Target, isopentenyl-diphosphate delta-isomerase: MVLLVNKNDEPQGFYDKFKAHREVKLHRAFSILIFNKKGQLLLQQRSKYKLIAPYLWSNTCCSHPLQGGLIGVIKEAQERLQEEMGFTCPLKLAFKFQYKVQYGYFFENEVDYVLIGKYEKNPKPNKKEALSWKWVNISALKEDIKQNPEKYTYWLKLILQNNAFKVA

Starting binder: MTVKELIRLYLESGYNPKVFKRLLEASGFSDEQKSALEFVAIEAKARGLTDVDEVYMIYEIYMRN

A model of the two together, with the target as the first chain:
């Protein structure tokens, strides 16, 4: 299931996840970005078992929340971070943005909650969900995305290019 | 019939959409399981996957979120 929203990010009801991606329905998502004290961003490499963008490098963690309010979205995101990357931490909303992208026969059409947190230790990911991880400098990452855009998820590129983006 | 068995028969059919539809209709799976399998079947064909356990894991990961 996903939570459908309108352009003002107002809940419109629950909908089947497969149909939402096929029918290009606007739904809610979150993208977690974890920084260490050096200002490096924790990336994951999406596993081959992911339906969308397998093998690509992406921000720390992302998914589709069902909660209607910000507090619930943050709580779901913290729980998902634990499940996928083996740790959790306090998160806060940095900004929201909307994007649409096609992957194969399916579309992401999302209001994306960009959530930021801090953590210093290396993650212990569920290998079935995240194949690998690394800490990266933002400037080096932006340059590598520019040179090798096919290595990275589309939403990671958009997050880093957003005027509201700031290294935590 | 199990989800893994449905996947096996679909892959053995060479990604045949008529076989897939008949298997889903006969399965007794929930609407959520059937919806997930439609997504997984499309991706399995697109990636040319032939390993039943790999396709089943894609289904399992999708069902977890």
């Amino acid at each position: 299931m996903v939570l459908l929203v309108n352009k003002n990010d107002e809940p419109q009801g629950f909908y089947d996840k497969f149909k939402a991606h096929r029918e290009v329905k606007l739904h809610r998502a979150f993208s977690i970005l974890i920084f260490n004290k050096k200002g490096q961003l924790l990336l994951q490499q999406r596993s081959k078992y992911k339906l969308i963008a397998p093998y690509l490098w992406s921000n720390t963690c992302c998914s589709h929340p069902l909660q209607g309010g910000l507090i619930g979205v943050i709580k779901e995101a913290q729980e998902r971070l634990q499940e996928e990357m083996g740790f959790t931490c306090p998160l806060k909303l940095a900004f929201k943005f909307q994007y649409k992208v096609q992957y194969g026969y399916f579309f992401e059409n999302e209001v994306d909650y960009v959530l930021i947190g801090k953590y210093e230790k290396n993650p212990k990911p569920n290998k079935k969900e995240a194949l690998s991880w690394k800490w990266v400098n933002i400037s080096a990452l932006k340059e590598d995305i520019k040179q090798n855009p096919e290595k990275y998820t589309y939403w990671l590129k958009l997050i880093l290019q957003n005027n509201a983006f700031k290294v935590a | 019939m199990t989800v893994k068995e449905l996947i096996r028969l679909y892959l053995e059919s060479g990604y045949n959409p008529k076989v897939f539809k008949r298997l889903l209709e006969a399965s007794g799976f929930s609407d959520e399981q059937k919806s997930a399998l439609e997504f997984v079947a499309i991706e399995a064909k697109a990636r040319g996957l032939t390993d039943v356990d790999e396709v089943y894991m894609i289904y399992e990961i999708y069902m977890r979120n």

Nothing here is measured: the structures are computed, and every effect on binding is a call made from a model's assessment of the predicted interface.

## Step 1: Positions 42, 43 and 58

The starting binder is the first reference. In its helix 3, I42 touches target F18, Y105 and F106, and E43 touches target L51; in helix 4, I58 lies against target Y49 and L51. What does I42V+E43Y+I58Y do?

Result: The predicted effect is strongly negative, and the model cannot place the binder reliably. Two new rings beside target L51 may crowd it, but no edit is isolated.

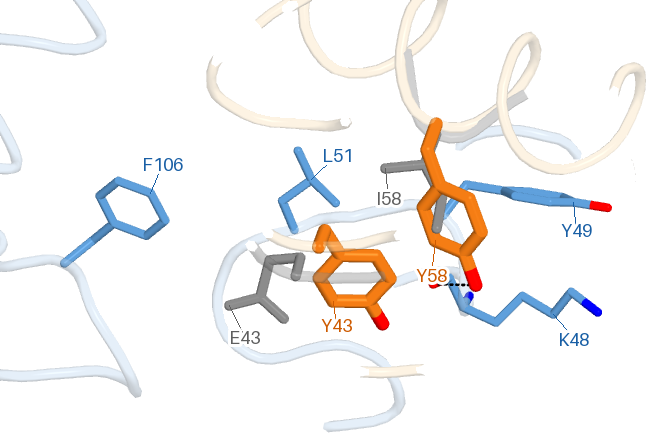
Binder edits I58Y and E43Y near target K48, Y49, L51 and F106, with old side chains gray, new ones orange and target residues blue. Dashes in these pictures mark polar contacts in a single prediction; only those that persist from model to model count as bonds in the text.

## Step 2: Positions 35, 57 and 65

Binder S35 hydrogen-bonds to target D16, M57 touches target Y49 and K128, and the backbone of the terminal N65 bonds to target K17. How does S35F+M57I+N65W fare?

Result: It comes out far behind in the prediction, without a trustworthy binding mode. No contacts are available to show which edit is responsible.

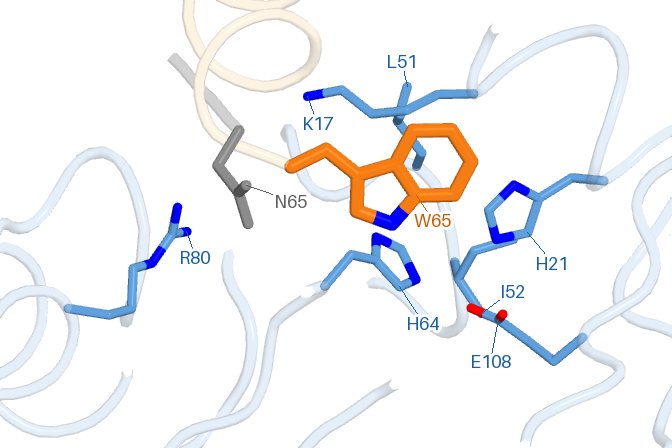
Binder edit N65W, with target residues including K17, H21 and R80.

## Step 3: Positions 38 and 57

Binder E38, in helix 3, touches target F18, while M57, in helix 4, rests on target Y49 and K128. What follows from E38V+M57F?

Result: The predicted effect is negative. Both new side chains keep the same partners, but binder S35 loses its hydrogen bond to target D16. That loss may contribute, though it cannot be traced to either edit.

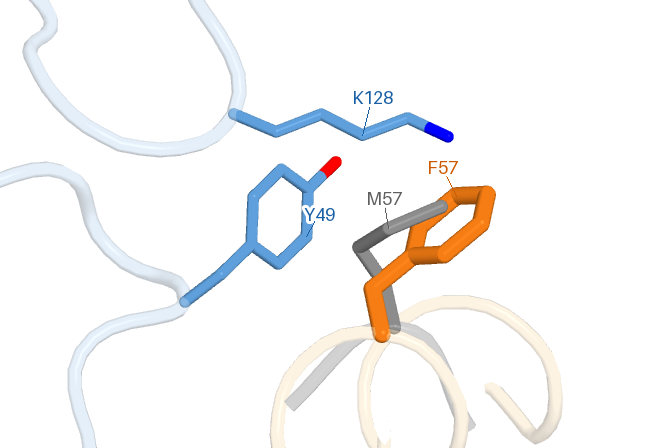
Binder edit M57F beside target Y49 and K128.

## Step 4: Positions 47, 62 and 64

Binder R47 hydrogen-bonds to the backbone of target K48, K50 and L51 and touches P54. Binder Y62 contacts target K17 and L51 and bonds to the F18 backbone, while binder R64 only grazes target R80. Where does R47Q+Y62L+R64Y land?

Result: Far behind in the prediction, with the binder's placement uncertain. Losing arginine's backbone bonds is a plausible cause, but this combination cannot establish it.

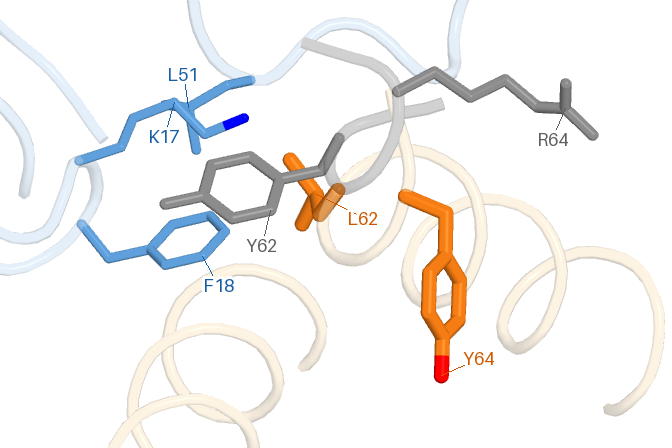
Binder edits Y62L and R64Y, with target K17, F18 and L51.

## Step 5: Position 62

Binder Y62, late in helix 4, sits among target K17, F18 and L51. What does Y62L do by itself?

Result: It comes out ahead in the prediction and becomes the reference. L62 touches target F18 and L51, and its backbone bonds to K17. Binder E32 and A36 now reach target F18 and binder F39 reaches target R22, while the binder S35–target D16, E38–F18 and F39–I52 contacts disappear. A smaller side chain probably lets the helices settle differently around F18. The loss in step 4 therefore seems to require R47Q, R64Y or both.

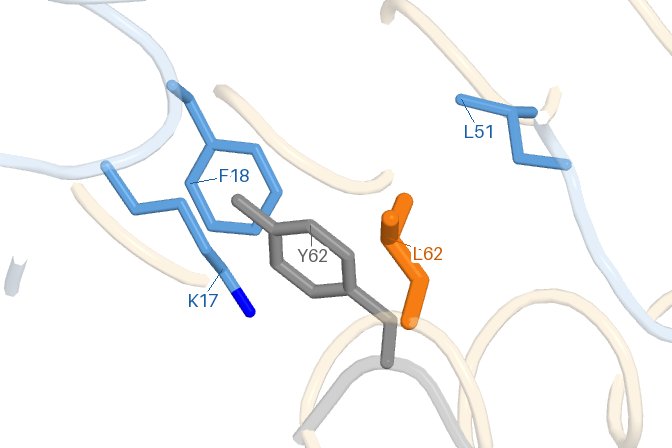
Binder edit Y62L among target K17, F18 and L51.

## Step 6: Position 58

Binder I58 presses against target Y49 and L51. What happens with I58M, which keeps the side chain hydrophobic?

Result: The predicted effect is negative, and large. M58 only brushes those residues, and a new contact between binder I61 and target Y49 does not compensate. Isoleucine's compact, branched shape probably fills this spot better than a flexible, unbranched chain.

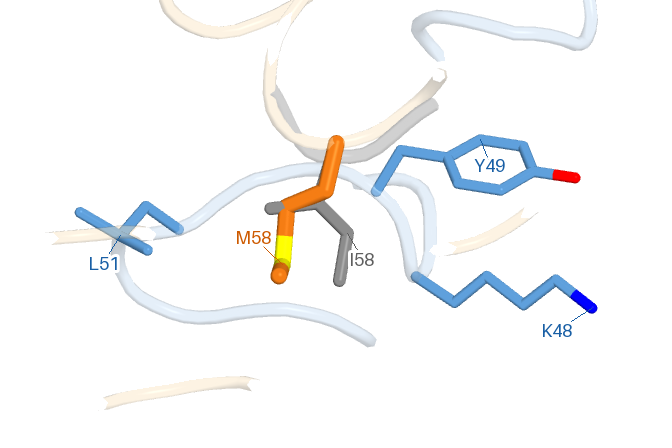
Binder edit I58M near target K48, Y49 and L51.

## Step 7: Positions 42 and 62

Binder I42 now touches target Y105, and L62 meets target K17, F18 and L51. How does shrinking both, with I42V+L62A, turn out?

Result: The predicted effect is positive, and both edits join the reference. V42 and A62 keep their predecessors' contacts, and binder R47 gains a hydrogen bond to the target L51 backbone. Less bulk may allow a closer approach, although the credit cannot be divided between the edits.

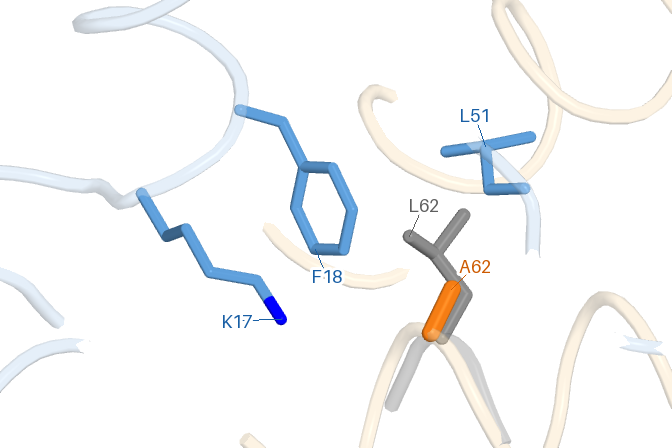
Binder edit L62A with target K17, F18 and L51.

## Step 8: Positions 39 and 65

Binder F39, in helix 3, lies among target F18, R22, L51, Y105 and F106, and the N65 backbone bonds to target K17. What is the effect of F39Y+N65E?

Result: The pair comes out behind in the prediction. Y39 adds hydrogen bonds to the backbone of target F18, R22 and Y105. E65 keeps the K17 bond and forms a salt bridge with target K50, but sits near the like-charged target E129. That repulsion, or the cost of burying a hydroxyl, may outweigh the new bonds.

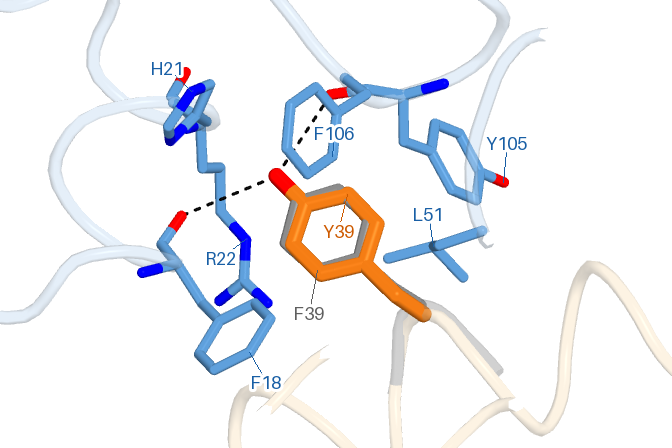
Binder edit F39Y among target F18, H21, R22, L51, Y105 and F106.

## Step 9: Positions 43 and 61

Binder E43 touches target L51, and I61, in helix 4, leans on target K128 and E129. What comes of E43L+I61N?

Result: A large negative effect is predicted. L43 adds target F106 as a partner, while N61 touches target Y49 and hydrogen-bonds to E129 and the K128 backbone. However, binder E32 loses target F18 and binder F39 loses target Y105. The local gains may come at the expense of helix 3's fit.

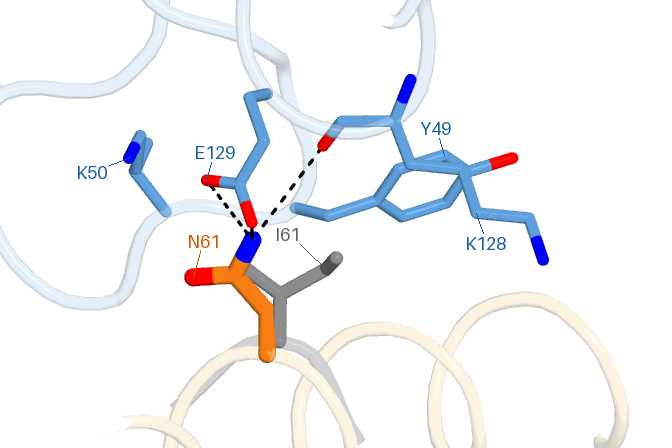
Binder edit N61 replacing I61, near target Y49, K50, K128 and E129.

## Step 10: Position 65

Binder N65 bonds to target K17 through its backbone. Does N65S change anything?

Result: The predicted effect is neutral, and the reference stays. S65 makes the same bond, as expected for a contact that does not use the side chain.

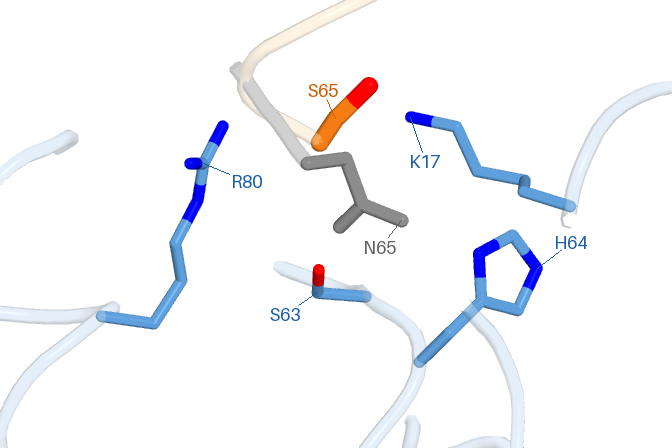
Binder edit N65S with target K17, S63, H64 and R80.

## Step 11: Position 47

Binder R47, in helix 3, bonds to the target loop backbone at K48, K50 and L51 and touches P54. How does R47Y compare?

Result: It falls far behind in the prediction. Y47 keeps the P54 contact but none of the hydrogen bonds. Binder F39 also loses target Y105, and the binder's tail rearranges its bonds. Arginine's guanidinium group can donate to several backbone carbonyls at once, which tyrosine probably cannot replace.

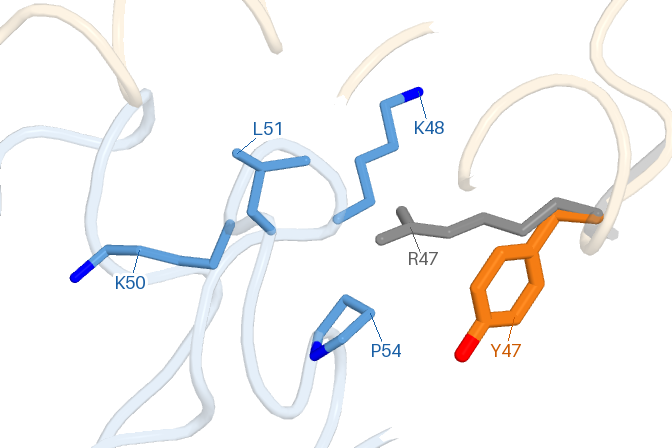
Binder edit R47Y beside target K48, K50, L51 and P54.

## Step 12: Positions 47 and 65

Binder R47 holds that same target loop, and the N65 backbone bonds to target K17. What does R47M+N65Q bring?

Result: The predicted effect is sharply negative. M47 makes no lasting contact, and binder F39 loses target L51. Q65 keeps the K17 bond and, like binder I61, now touches target K50. Given step 11, the missing arginine is the likelier cause, since methionine offers length but no side-chain hydrogen-bond donor.

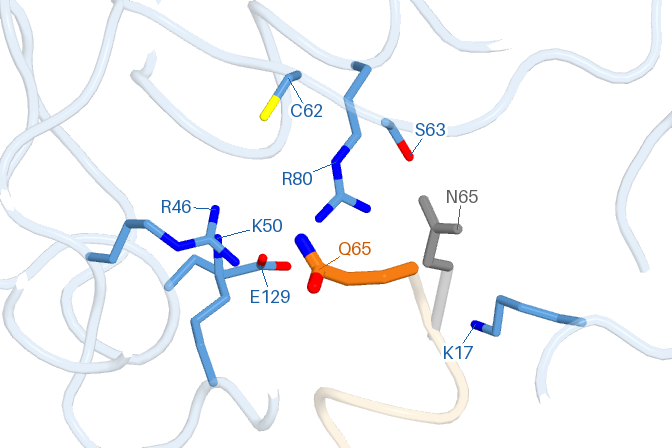
Binder edit N65Q, with target residues including K17, K50, R80 and E129.

## Step 13: Positions 35, 61 and 64

Binder S35 touches target F18, and I61 touches target K128 and E129. Binder R64, in the tail, forms a salt bridge with target E129 but lies near the positive R80. How does S35V+I61V+R64K do?

Result: It comes out about level in the prediction and is not kept. V35 adds target K19, V61 shifts to target Y49, and K64 pairs with target E83 instead. These positions seem tolerant, though gains and losses could be cancelling.

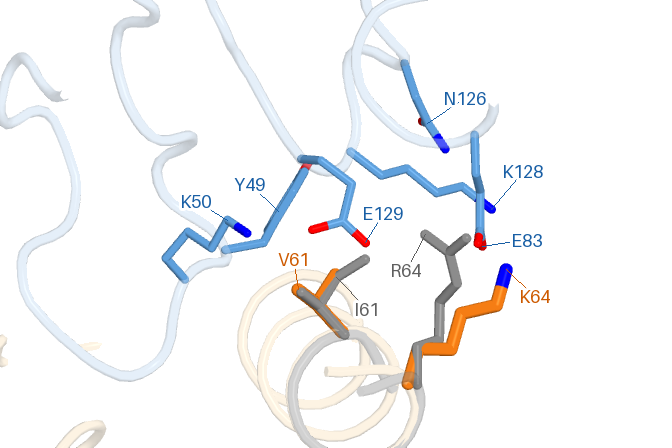
Binder edits I61V and R64K, with target residues including Y49, E83, K128 and E129.

## Step 14: Positions 35 and 64

Binder S35 again starts against target F18, and R64 near target E129 and R80. What about S35L+R64N?

Result: No clear change is predicted, so the reference stands. L35 touches target F18 and K19, while N64 just skims target K17 and R80. The lost salt bridge may matter little because the nearby repulsion goes with it.

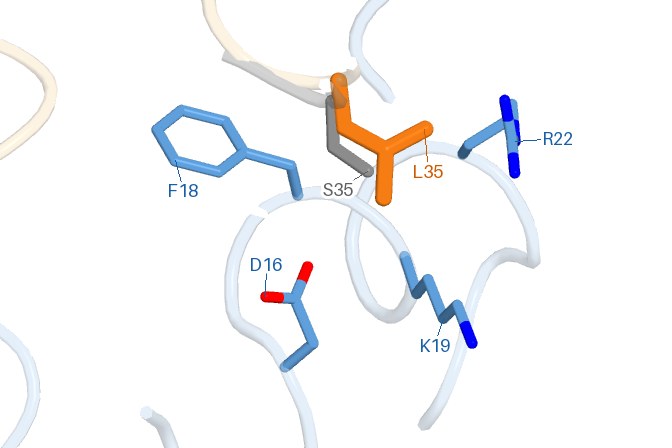
Binder edit S35L near target D16, F18, K19 and R22.

## Step 15: Position 43

Binder E43 lies against target L51, one helical turn from both F39 and R47. What does E43W do there?

Result: It comes out far behind in the prediction. W43 touches target L51 and P54 and bonds to the L51 backbone, and binder I61 gains target Y49 and K50. But binder F39 loses target L51 and Y105, and R47 loses its bond to target K48. The bulky ring appears to displace more valuable neighbours, and removing the charge may also cost something.

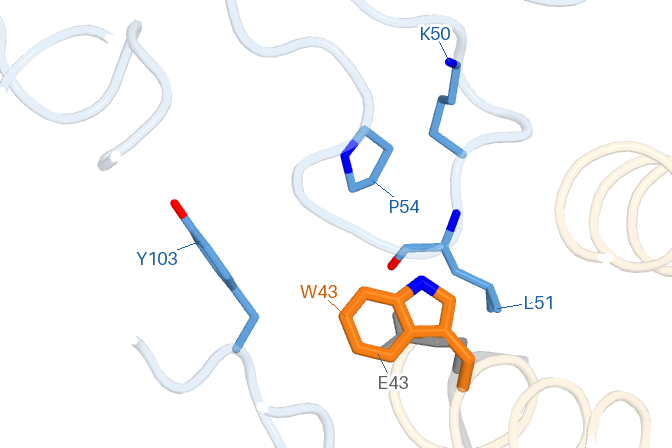
Binder edit E43W with target K50, L51, P54 and Y103.

## Step 16: Positions 24, 32 and 39

Binder L24, in helix 2, has no persistent target contact. Binder E32 touches target F18 near the like-charged D16, and F39 sits among target F18, R22, L51, Y105 and F106. What is the outcome of L24M+E32M+F39W?

Result: The predicted effect is positive, and all three edits enter the reference. M24 stays off the interface, and M32 lies against target M1, D16 and F18. W39 keeps F18, L51 and F106, trading R22 and Y105 for H21 and I52. Binder S35 regains its bond to target D16, and V42 reaches target F106. Relief of charge repulsion and a better-filled hydrophobic patch are both plausible, but neither is isolated.

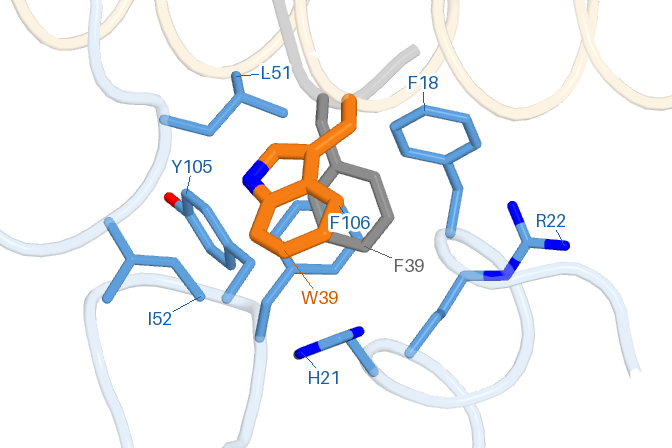
Binder edit F39W among target F18, H21, R22, L51, I52, Y105 and F106.

## Step 17: Positions 35 and 64

Binder S35 bonds to target D16 and touches F18 and K19. Binder R64 forms salt bridges with target E83 and E129, still close to R80. How does S35N+R64Q fare?

Result: The prediction is essentially unchanged, and neither edit is kept. N35 bonds to target D16 and R22, Q64 makes no consistent contact, and binder N65 loses a bond to target R80. The tail's polar contacts again look dispensable, unless N35 offsets their loss.

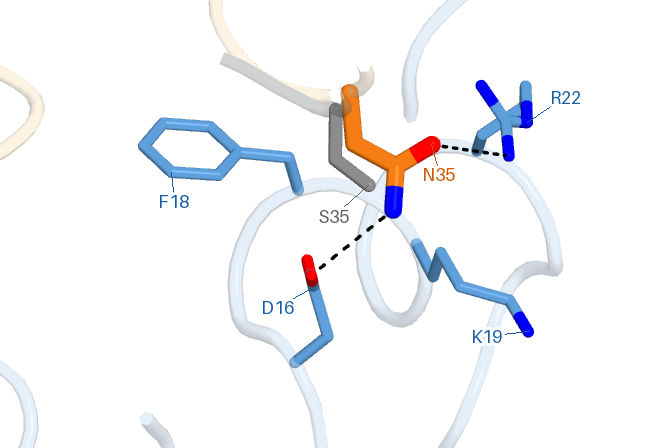
Binder edit S35N near target D16, F18, K19 and R22.

## Step 18: Position 43

Binder E43 still touches target L51. What happens when E43Q keeps its size but removes its charge?

Result: The predicted effect is negative. Q43 touches target L51 and F106, while binder V42 loses F106. Every replacement tried at 43 removes the negative charge, which may suit the lysine-bearing target loop or steady binder R47. No salt bridge to the target supports this, so the contacts leave the reason open.

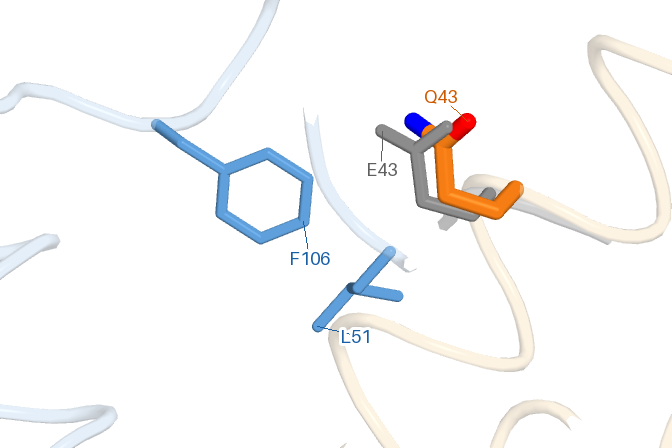
Binder edit E43Q beside target L51 and F106.

## Step 19: Positions 36, 47 and 58

Binder A36 touches target F18, R47 bonds to the backbone of target K48, K50 and L51, and I58 rests on target Y49 and L51. Where does A36E+R47Y+I58H come out?

Result: Far behind in the prediction, with no dependable placement of the binder. R47Y was already costly alone and position 58 was sensitive, so the part played by A36E is unknown.

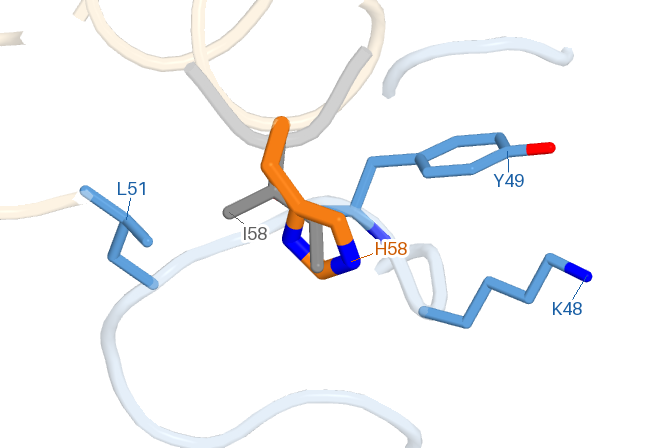
Binder edit I58H near target K48, Y49 and L51.

## What this target wants

The best design is the reference from step 16, carrying L24M+E32M+F39W+I42V+Y62A. It comes out far ahead of the starting binder in the prediction, with a confidently modelled interface.

Final binder: MTVKELIRLYLESGYNPKVFKRLMEASGFSDMQKSALEWVAVEAKARGLTDVDEVYMIYEIAMRN

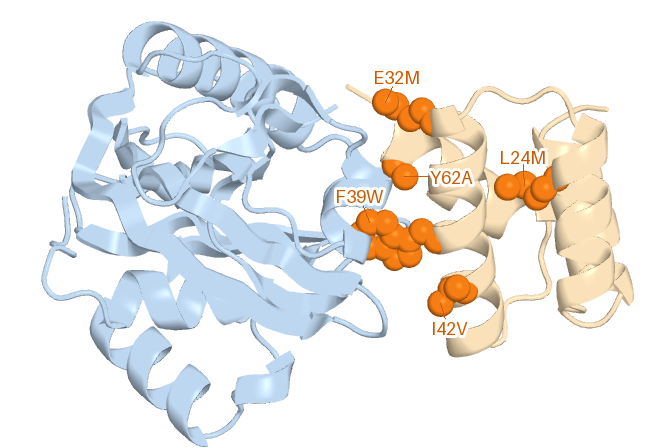
The whole final complex, with the target pale blue, the binder pale orange and side chains that differ from the start as orange spheres.

The predictions favor a binder whose helices 3 and 4 cover target F18, Y49, L51 and F106 with closely fitted hydrophobic side chains. The clearest preferences are arginine at binder position 47, bonding to the target loop backbone at K48, K50 and L51; isoleucine at 58, against target Y49 and L51; glutamate at 43; and something smaller than tyrosine at 62, beside target F18. Tryptophan at 39, methionine at 32, valine at 42 and alanine at 62 are favored too, though only as parts of combined edits.

Binder positions 35, 64 and 65 accept several side chains with little predicted change. The predictions argue against replacing binder R47 or I58, making position 43 bulky or neutral, and adding local contacts at the expense of the fit around binder positions 39 and 47.